# Replacements in an antibody Fv against toxin ParE1/3/4

The target was toxin ParE1/3/4 from Sphingomonadales: MAHIVRSPAARRDTIEIWRYVAQHDRTAADRLVRLFDSKLTMLRDEPLVGSPRPELATGLRSFVVGRYTLFYCPTGHGIELVRILHAARDIGSEQF

The starting heavy chain (HC) and light chain (LC), each numbered sequentially, were: VH: QVQLQQWGAGLLKPSETLSLTCGVYGESEGVFSFSWVRQPPGKRLEWIGEIELSRITLYHPSLKSRVTISLDMSKNQFSLNLTSVTAADTAVYFCARSDDDPDEGDQPWGQGTLVTVSS VL: DIQMTQSPSFVSASVGDRVTITCRASQGIGNKLAWYQQKPGKAPKLVIYAANRLASGVPSRFSGSGSGTEFTLTISSLQPEDFATYYCQHYYKDSSFGQGTKLEIK

Structure prediction before any mutation:
């Protein structure tokens, strides 16, 4: 069975994003997290759909959802979600 | 089907504030971003900016000091304020809604509002 | 600022022709490129997003390709309703449009 593994950093990213959106609209925050989960399920089953990002880290791939980017690595049995970052942030290899 | 309808004053004097509102009608479940685009007569489309459901905004650098986009979810409306207008701001203004899900390709637009800035 | 340059500015073509319009970005934008169709007096209509994905309700004769800095829109067999002005748009961080390509009937 294919699996989704969430790194500690990715779990923190998800909570922070949810909290930031929820201060304005809890329904919107829940929908956004569900949208992330929906795309992670698709990526679990088709890990090569995202764009390779070797300049950031070996094996890293990215997938855009609105202004957020899901950063993940394919595994032998699915994917590992490494980070979720908003497009306004500077992104460097040190974040991975 | 989702429809966008827009309204606001269409004739302004220099130095006034342009204020337009866009209402979103119809059932929607999803994560969206809301944008304003303008088109001066006979010229190309110009992106003004957008607002996410998170209330994070992004504006074109040339307009950033004068523009505010706001979202009122209780009314399903978003708005554009552009301060200190000049004749260069004369254009047709459009609102649009984009789906943040990359697998959804629906993008409804408002009907357009001609805003004329006179002397 | 990312500059978007379309070519050609003007195309004269007949029904049934294949038409290709090019858009170039002044710096890399990945696949964050959309194509729009606009008829006089009307709002723009999204045709292609993410460089190569068809928008809802758009006929399959429209296709997009490219990544990075060079992108194309192709209409494989031109229909009467396709005569319009076409714009590319990047949405890499902020956004801007190309100057447009007017497609007219020969």
């Amino acid at each position: 069975m294919a699996h989704i593994v969430r790194s500690p950093a990715a779990r923190r990213d998800t909570i922070e994003i949810w909290r930031y959106v929820a201060q304005h609209d809890r329904t919107a925050a829940d929908r956004l997290v569900r949208l992330f989960d929906s795309k992670l399920t698709m990526l679990r089953d088709e890990p090569l759909v995202g764009s390779p990002r070797p300049e950031l880290a070996t094996g890293l791939r990215s997938f855009v959802v609105g202004r957020y980017t899901l950063f993940y690595c394919p595994t032998g049995h699915g994917i590992e979600l490494v980070r979720i970052l908003h497009a306004a942030r500077d992104i460097g290899s040190e974040q991975f | 089907q989702v429809q966008l309808q827009q309204w606001g004053a269409g004739l302004l004097k220099p130095s006034e504030t342009l204020s337009l509102t866009c209402g979103v009608y119809g059932e929607s479940e999803g994560v969206f971003s809301f944008s304003w685009v303008r088109q001066p007569p006979g010229k190309r489309l110009e992106w003004i900016g957008e607002i996410e459901l998170s209330r994070i905004t992004l504006y074109h650098p040339s307009l950033k000091s004068r523009v505010t986009i706001s979202l009122d979810m209780s009314k399903n409306q978003f708005s554009l304020n552009l301060t200190s207008v000049t004749a260069a701001d004369t254009a047709v203004y459009f609102c649009a809604r984009s789906d943040d899900d990359p697998d959804e390709g629906d993008q409804p637009w408002g009907q357009g509002t001609l805003v004329t800035v006179s002397s | 600022d990312i500059q978007m340059t379309q070519s050609p500015s003007f195309v004269s073509a007949s029904v049934g022709d294949r038409v290709t319009i090019t858009c170039r970005a002044s710096q890399g934008i990945g696949n964050k490129l959309a194509w729009y169709q606009q008829k006089p007096g009307k709002a723009p209509k999204l045709v292609i997003y993410a460089a190569n994905r068809l928008a809802s309700g758009v006929p399959s004769r429209f296709s997009g390709s490219g990544s990075g800095t060079e992108f194309t829109l192709t209409i494989s067999s031109l229909q009467p309703e396709d005569f319009a002005t076409y714009y590319c748009q990047h949405y890499y961080k902020d956004s801007s449009f190309g100057q447009g390509t007017k497609l007219e009937i020969k």

All structures and binding outcomes described here were computed, not measured.

## HC E to K at position 104, LC K to Y at position 32

HC E104 had no steady target contact, and LC K32 grazed target V64. Set against the starting design, this mutant was predicted to bind less well. LC Y32 packed on target V64 and hydrogen-bonded to T69, while HC K104 stayed unengaged. The pose shifted and HC P102 left target F63, which may have offset the tyrosine's gains.

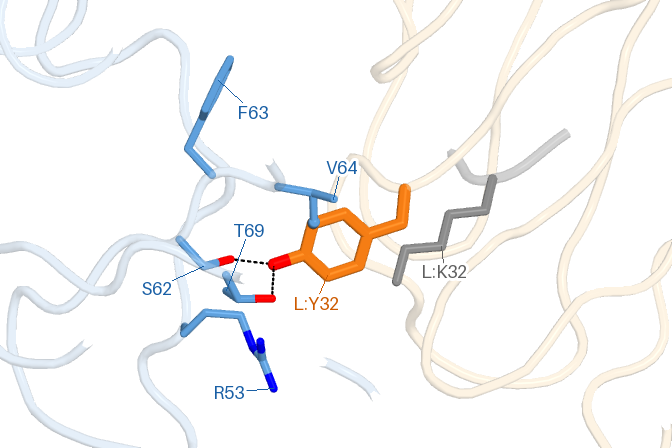
LC K to Y at position 32 near target V64 and T69, with the old side chain gray, the new one orange and target residues blue. Only one of the repeated predictions is pictured each time, with dashes for its possible hydrogen bonds; a bond that most other predictions lack is treated as absent in the text.

## HC D to K at position 100, LC K to H at position 93

HC D100 lay against target G66, with a hydrogen bond between their backbones, and the LC K93 backbone bonded to target R67. Engineered into the starting design, the replacements greatly loosened predicted binding. No reliable pose emerged. A lysine near target R67 may have met charge repulsion.

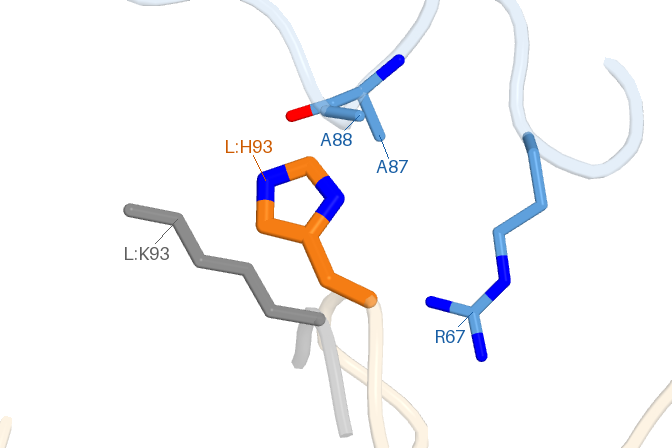
LC K to H at position 93, overlaid on the earlier pose, near target R67, A87 and A88.

## HC I to Y at position 56, HC D to L at position 103

HC I56 packed on target Y20 and H86, and HC D103 formed a salt bridge with target K39. In this binder, the pair sharply reduced predicted binding and left the pose uncertain. Leucine could not keep the salt bridge, though the tyrosine may also have fitted poorly.

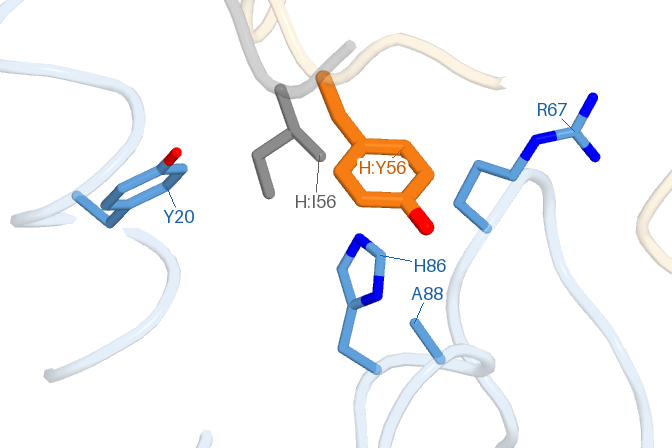
HC I to Y at position 56 near target Y20, H86 and A88.

## HC G to S at position 30, HC L to S at position 58

HC G30 and L58 only brushed target R31 and R67, respectively. Compared with the starting design, the mutant's predicted binding was far inferior, with no dependable pose. Such light contacts did not explain the loss.

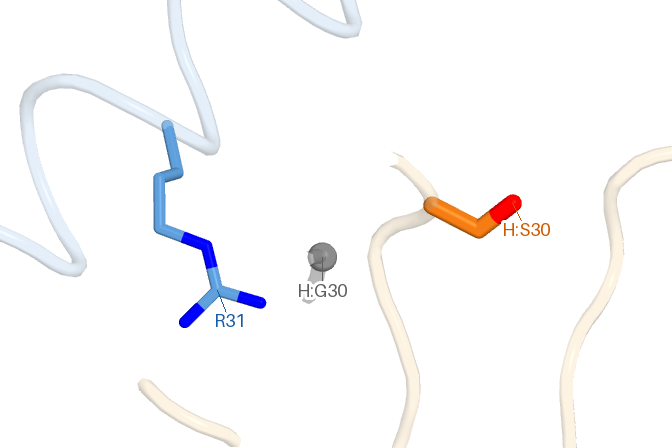
HC G to S at position 30 near target R31.

## HC L to Q at position 53, HC D to Y at position 100

HC L53 rested on target A28, and HC D100 on target G66. Together, the replacements tightened predicted binding, and the mutant became the best design so far. The pose shifted, with HC Q53 still on target A28 and HC Y100 spread across target L32, V65, G66 and Y68. The ring probably suited this largely nonpolar patch better than a carboxylate, although its effect was not isolated.

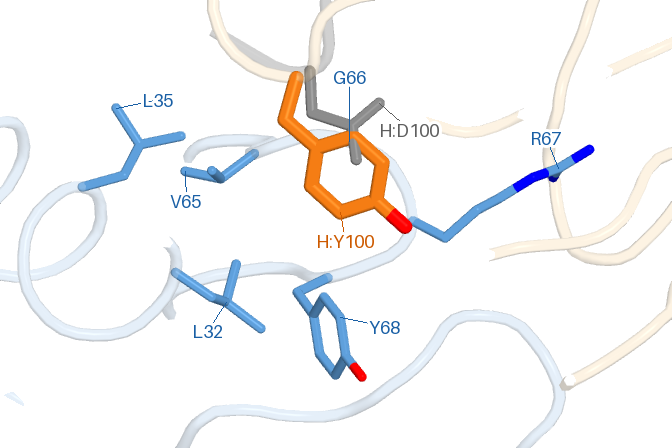
HC D to Y at position 100 near target L32, V65, G66 and Y68.

## HC Y to L at position 100, HC D to I at position 103

HC Y100 covered that nonpolar patch, while HC D103 now barely reached target K39. These replacements greatly reduced predicted binding. HC L100 touched only target G66, and HC I103 made no steady contact. Reduced coverage of the patch, removal of an acid near target K39, or both could have been responsible.

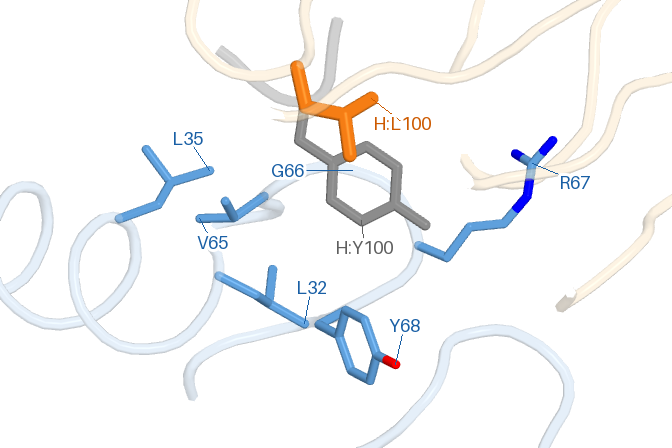
HC Y to L at position 100 near target L32, V65, G66 and Y68.

## HC E to T at position 52, LC N to V at position 52

HC E52 packed on target R67 and H86 and hydrogen-bonded to the histidine, whereas LC N52 had no stable partner. Against the best design so far, the mutant was predicted to bind far worse and could not be placed confidently. Threonine probably lacked the reach and charge for this basic site.

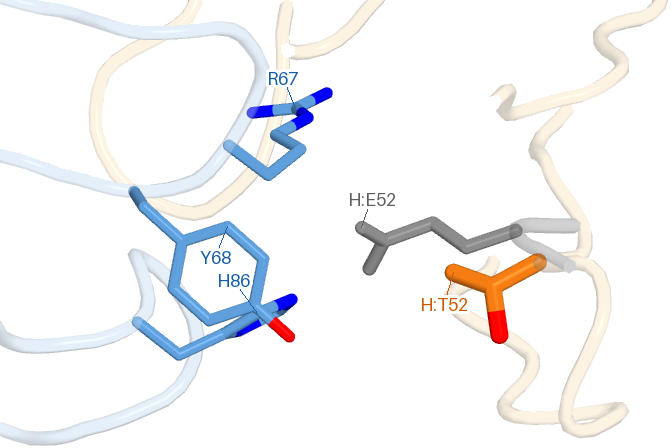
HC E to T at position 52, overlaid on the earlier pose, near target R67 and H86.

## HC E to W at position 50, HC Y to H at position 100

HC E50 formed a salt bridge with target R67, and HC Y100 lay across target L32, V65, G66 and Y68. Introducing both replacements severely loosened predicted binding, leaving no reliable pose. Tryptophan removed a charge partner and histidine offered less nonpolar surface, so either could have contributed.

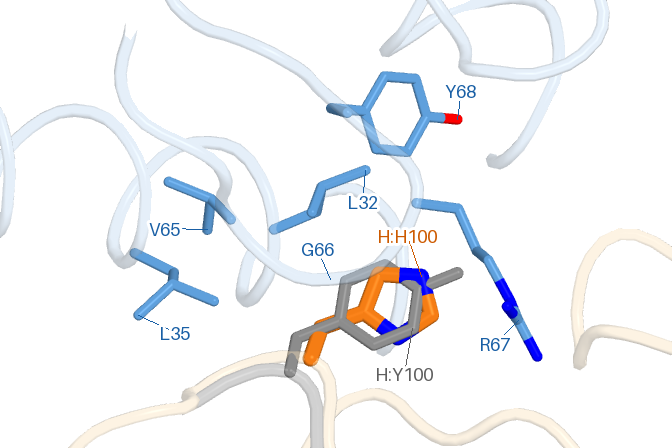
HC Y to H at position 100 near target L32, V65, G66 and Y68.

## HC S to K at position 54, LC Y to F at position 92

HC S54 sat against target Y20 and V21, and LC Y92 grazed target R67. In this binder, the pair cut predicted binding steeply, and the pose was unresolved. A long, charged lysine may not have fitted where serine met the target helix.

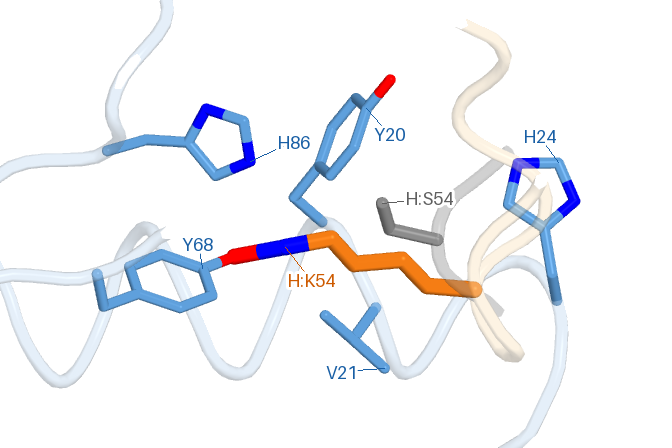
HC S to K at position 54 near target Y20, V21 and H24.

## HC I to F at position 56, LC Y to F at position 91

HC I56 touched target Y20 and H86, and the LC Y91 backbone bonded to target R67. The mutant's predicted binding was superior, making it the best design so far. HC F56 packed on target H86, A88 and R89, while LC F91 kept the backbone bond. HC Q53 and Y100 gained hydrogen bonds to target D25 and G66, respectively. The ring's reach along the target loop plausibly helped, though both replacements were carried forward together.

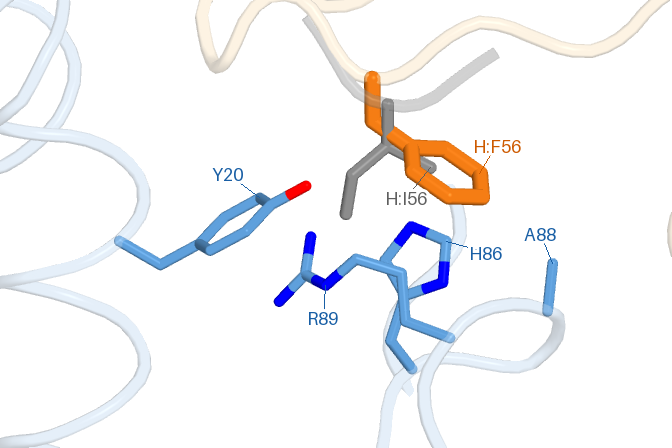
HC I to F at position 56 near target Y20, H86, A88 and R89.

## HC G to Y at position 30, HC E to S at position 52

HC G30 skimmed target R31. HC E52 contacted target R67 and H86 and now also formed a salt bridge with R89. Built into the best design so far, the replacements greatly weakened predicted binding and gave no trustworthy pose. As with threonine, losing the HC E52 carboxylate was a likely cause, although the added tyrosine could have contributed.

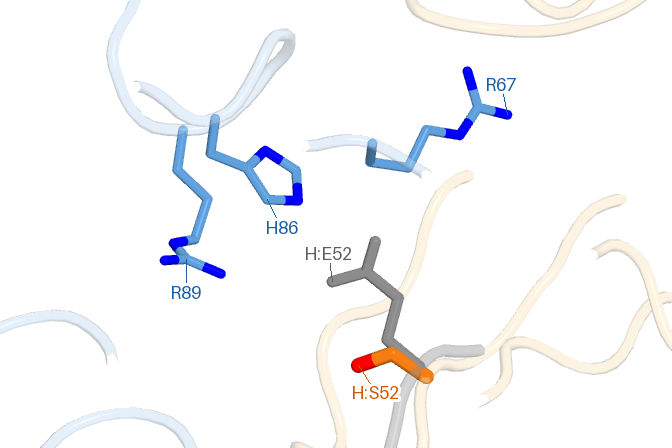
HC E to S at position 52, overlaid on the earlier pose, near target R67, H86 and R89.

## HC F to I at position 56, LC D to Y at position 94

HC F56 lay on target H86, A88 and R89, and LC D94 touched target R67 only lightly. This combination reduced predicted binding. HC I56 returned to target Y20 and H86, and LC Y94 made a backbone bond to target R67 as LC K93 lost its own. The result supported phenylalanine at HC position 56 without isolating it.

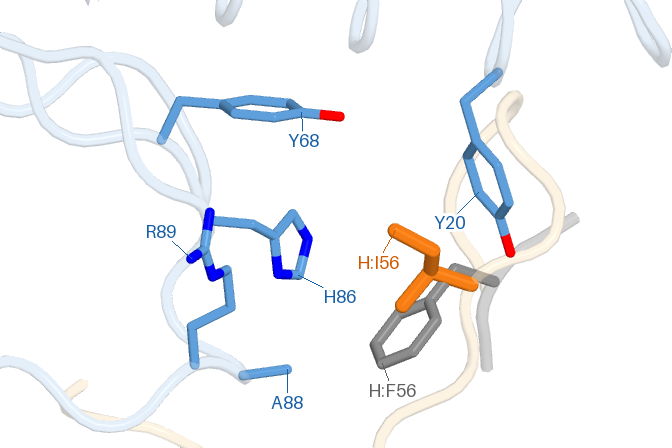
HC F to I at position 56 near target Y20, H86, A88 and R89.

## HC E to L at position 50, HC S to T at position 54

HC E50 paired with target R67, and HC S54 packed on target Y20 and V21. Set against the best design so far, the mutant was far inferior in predicted binding. HC L50 hardly touched target R67, and HC T54 kept only target V21. HC E52 took over the salt bridge but lost its bond to target H86, suggesting that one glutamate could not fill both roles.

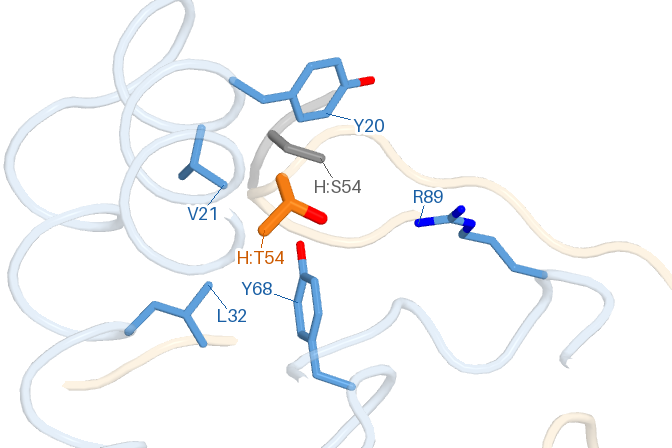
HC S to T at position 54 near target Y20 and V21.

## HC D to E at position 101, LC F to D at position 91

HC D101 packed on target L35 and formed a salt bridge with K39, while the LC F91 backbone bonded to target R67. The replacements loosened predicted binding, although both new residues kept those contacts. HC Q53, Y100 and P102 lost interactions with target D25, G66 and F63, respectively, so the cost may have been indirect.

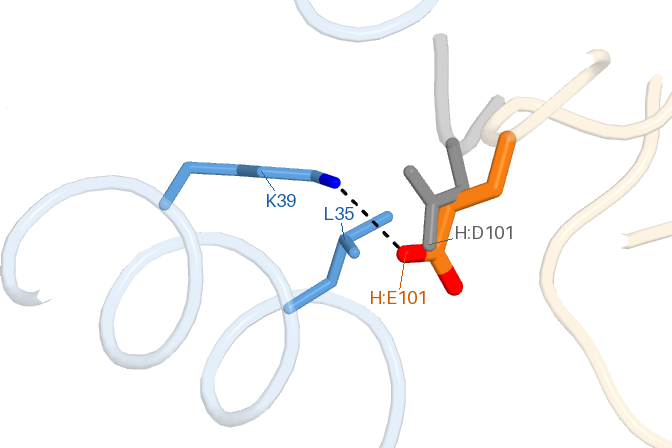
HC D to E at position 101 near target L35 and K39.

## LC G to L at position 30, LC K to L at position 32

LC G30 had no steady contact, and LC K32 rested on target V64. In this binder, the pair boosted predicted binding and gave a new best design so far. LC L30 packed on target R53 and I91, and LC L32 stayed on target V64. Added nonpolar contact, with less positive charge near target R53, probably outweighed losses that included the HC D103 salt bridge to target K39.

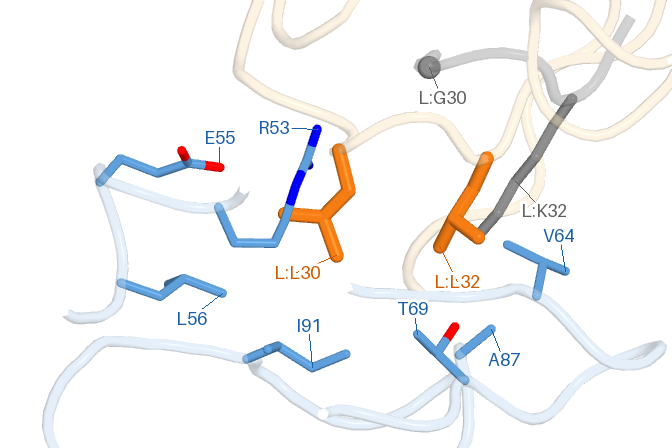
LC G to L at position 30 and K to L at position 32 near target R53, V64 and I91.

## HC G to D at position 30, HC Y to I at position 100

HC G30 brushed target R31. HC Y100 covered target L32 and V65 through Y68, with a backbone bond to G66. The mutant's predicted binding was about level with the best design so far, and it was not adopted. HC I100 kept the bond and packed on target L35, V65 and G66, so a ring appeared dispensable. HC D30 stayed peripheral, but HC E29 gained a possibly compensating salt bridge to target R31.

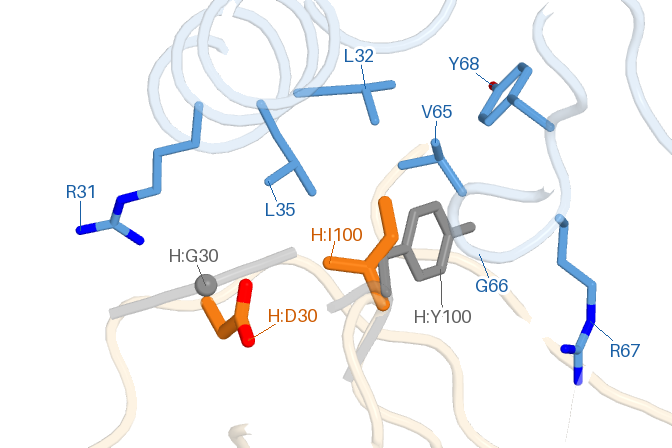
HC Y to I at position 100 and G to D at position 30 near target R31, L35, V65 and G66.

## HC E to D at position 29, HC S to T at position 33

HC E29 packed on target R31, and HC S33 hydrogen-bonded to target R67. These replacements roughly preserved predicted binding and were not kept. HC D29 formed a salt bridge with target R31, while HC T33 traded the hydrogen bond for packing. Gain and loss may have cancelled.

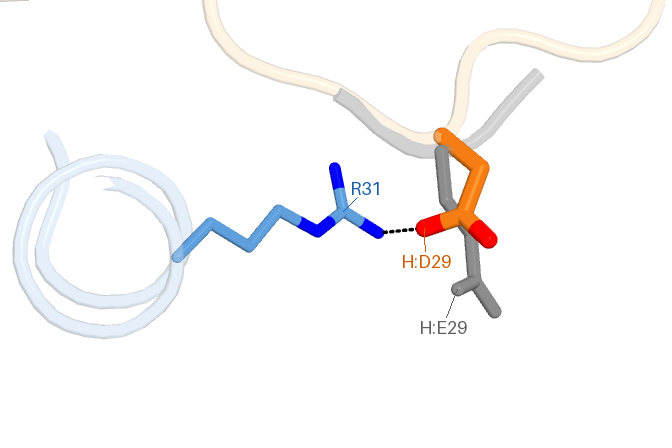
HC E to D at position 29 near target R31.

## HC G to D at position 30, LC F to L at position 91

HC G30 grazed target R31, and LC F91 now packed on target R67. The pair left predicted binding essentially unaltered and was not carried forward. HC D30 again barely met the target. LC L91 bonded to target R67 through its backbone, an interaction that needed no ring.

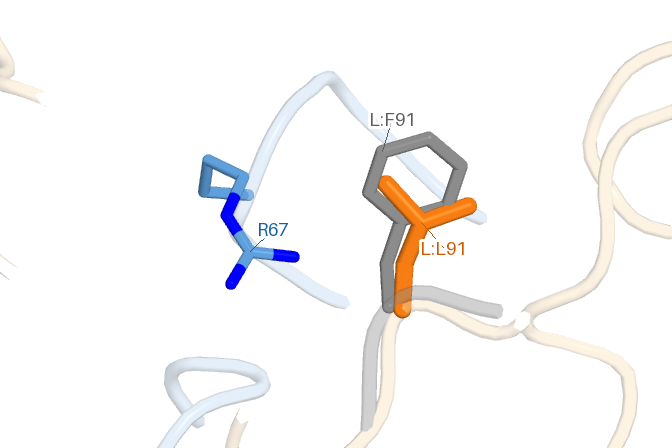
LC F to L at position 91 near target R67.

## The final design and what the target favored

The best design overall was: VH: QVQLQQWGAGLLKPSETLSLTCGVYGESEGVFSFSWVRQPPGKRLEWIGEIEQSRFTLYHPSLKSRVTISLDMSKNQFSLNLTSVTAADTAVYFCARSDYDPDEGDQPWGQGTLVTVSS VL: DIQMTQSPSFVSASVGDRVTITCRASQGILNLLAWYQQKPGKAPKLVIYAANRLASGVPSRFSGSGSGTEFTLTISSLQPEDFATYYCQHFYKDSSFGQGTKLEIK

It carried HC Q53, F56 and Y100 with LC L30, L32 and F91. Its modelled interface was confident, and its predicted binding far exceeded that of the starting design.

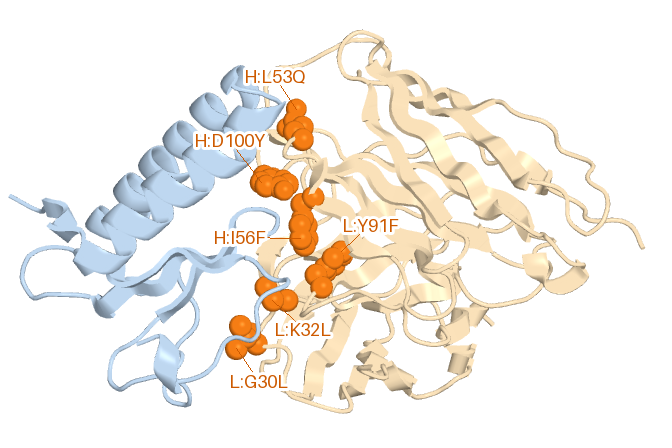
The final complex, with the target pale blue, the binder pale orange and side chains that differ from the start as orange spheres.

Because replacements came in pairs, individual preferences remained inferences. The predictions favored glutamates at HC positions 50 and 52, facing target R67 and H86, and an acid at HC position 101 beside target K39. Around these, they favored nonpolar packing: phenylalanine at HC position 56 against target Y20, H86 and A88, tyrosine or isoleucine at HC position 100 over target V65 and G66, and leucines at LC positions 30 and 32 against target R53, I91 and V64. LC position 91 accepted phenylalanine or leucine.

The predictions argued against replacing either glutamate, enlarging HC S54 beside target Y20 and V21, or making HC D103 nonpolar, although its salt bridge was dispensable. Mutants with lysine, histidine or leucine at HC position 100 also fared poorly, as did those with serine or tyrosine at HC position 30, but their partner replacements may have been responsible.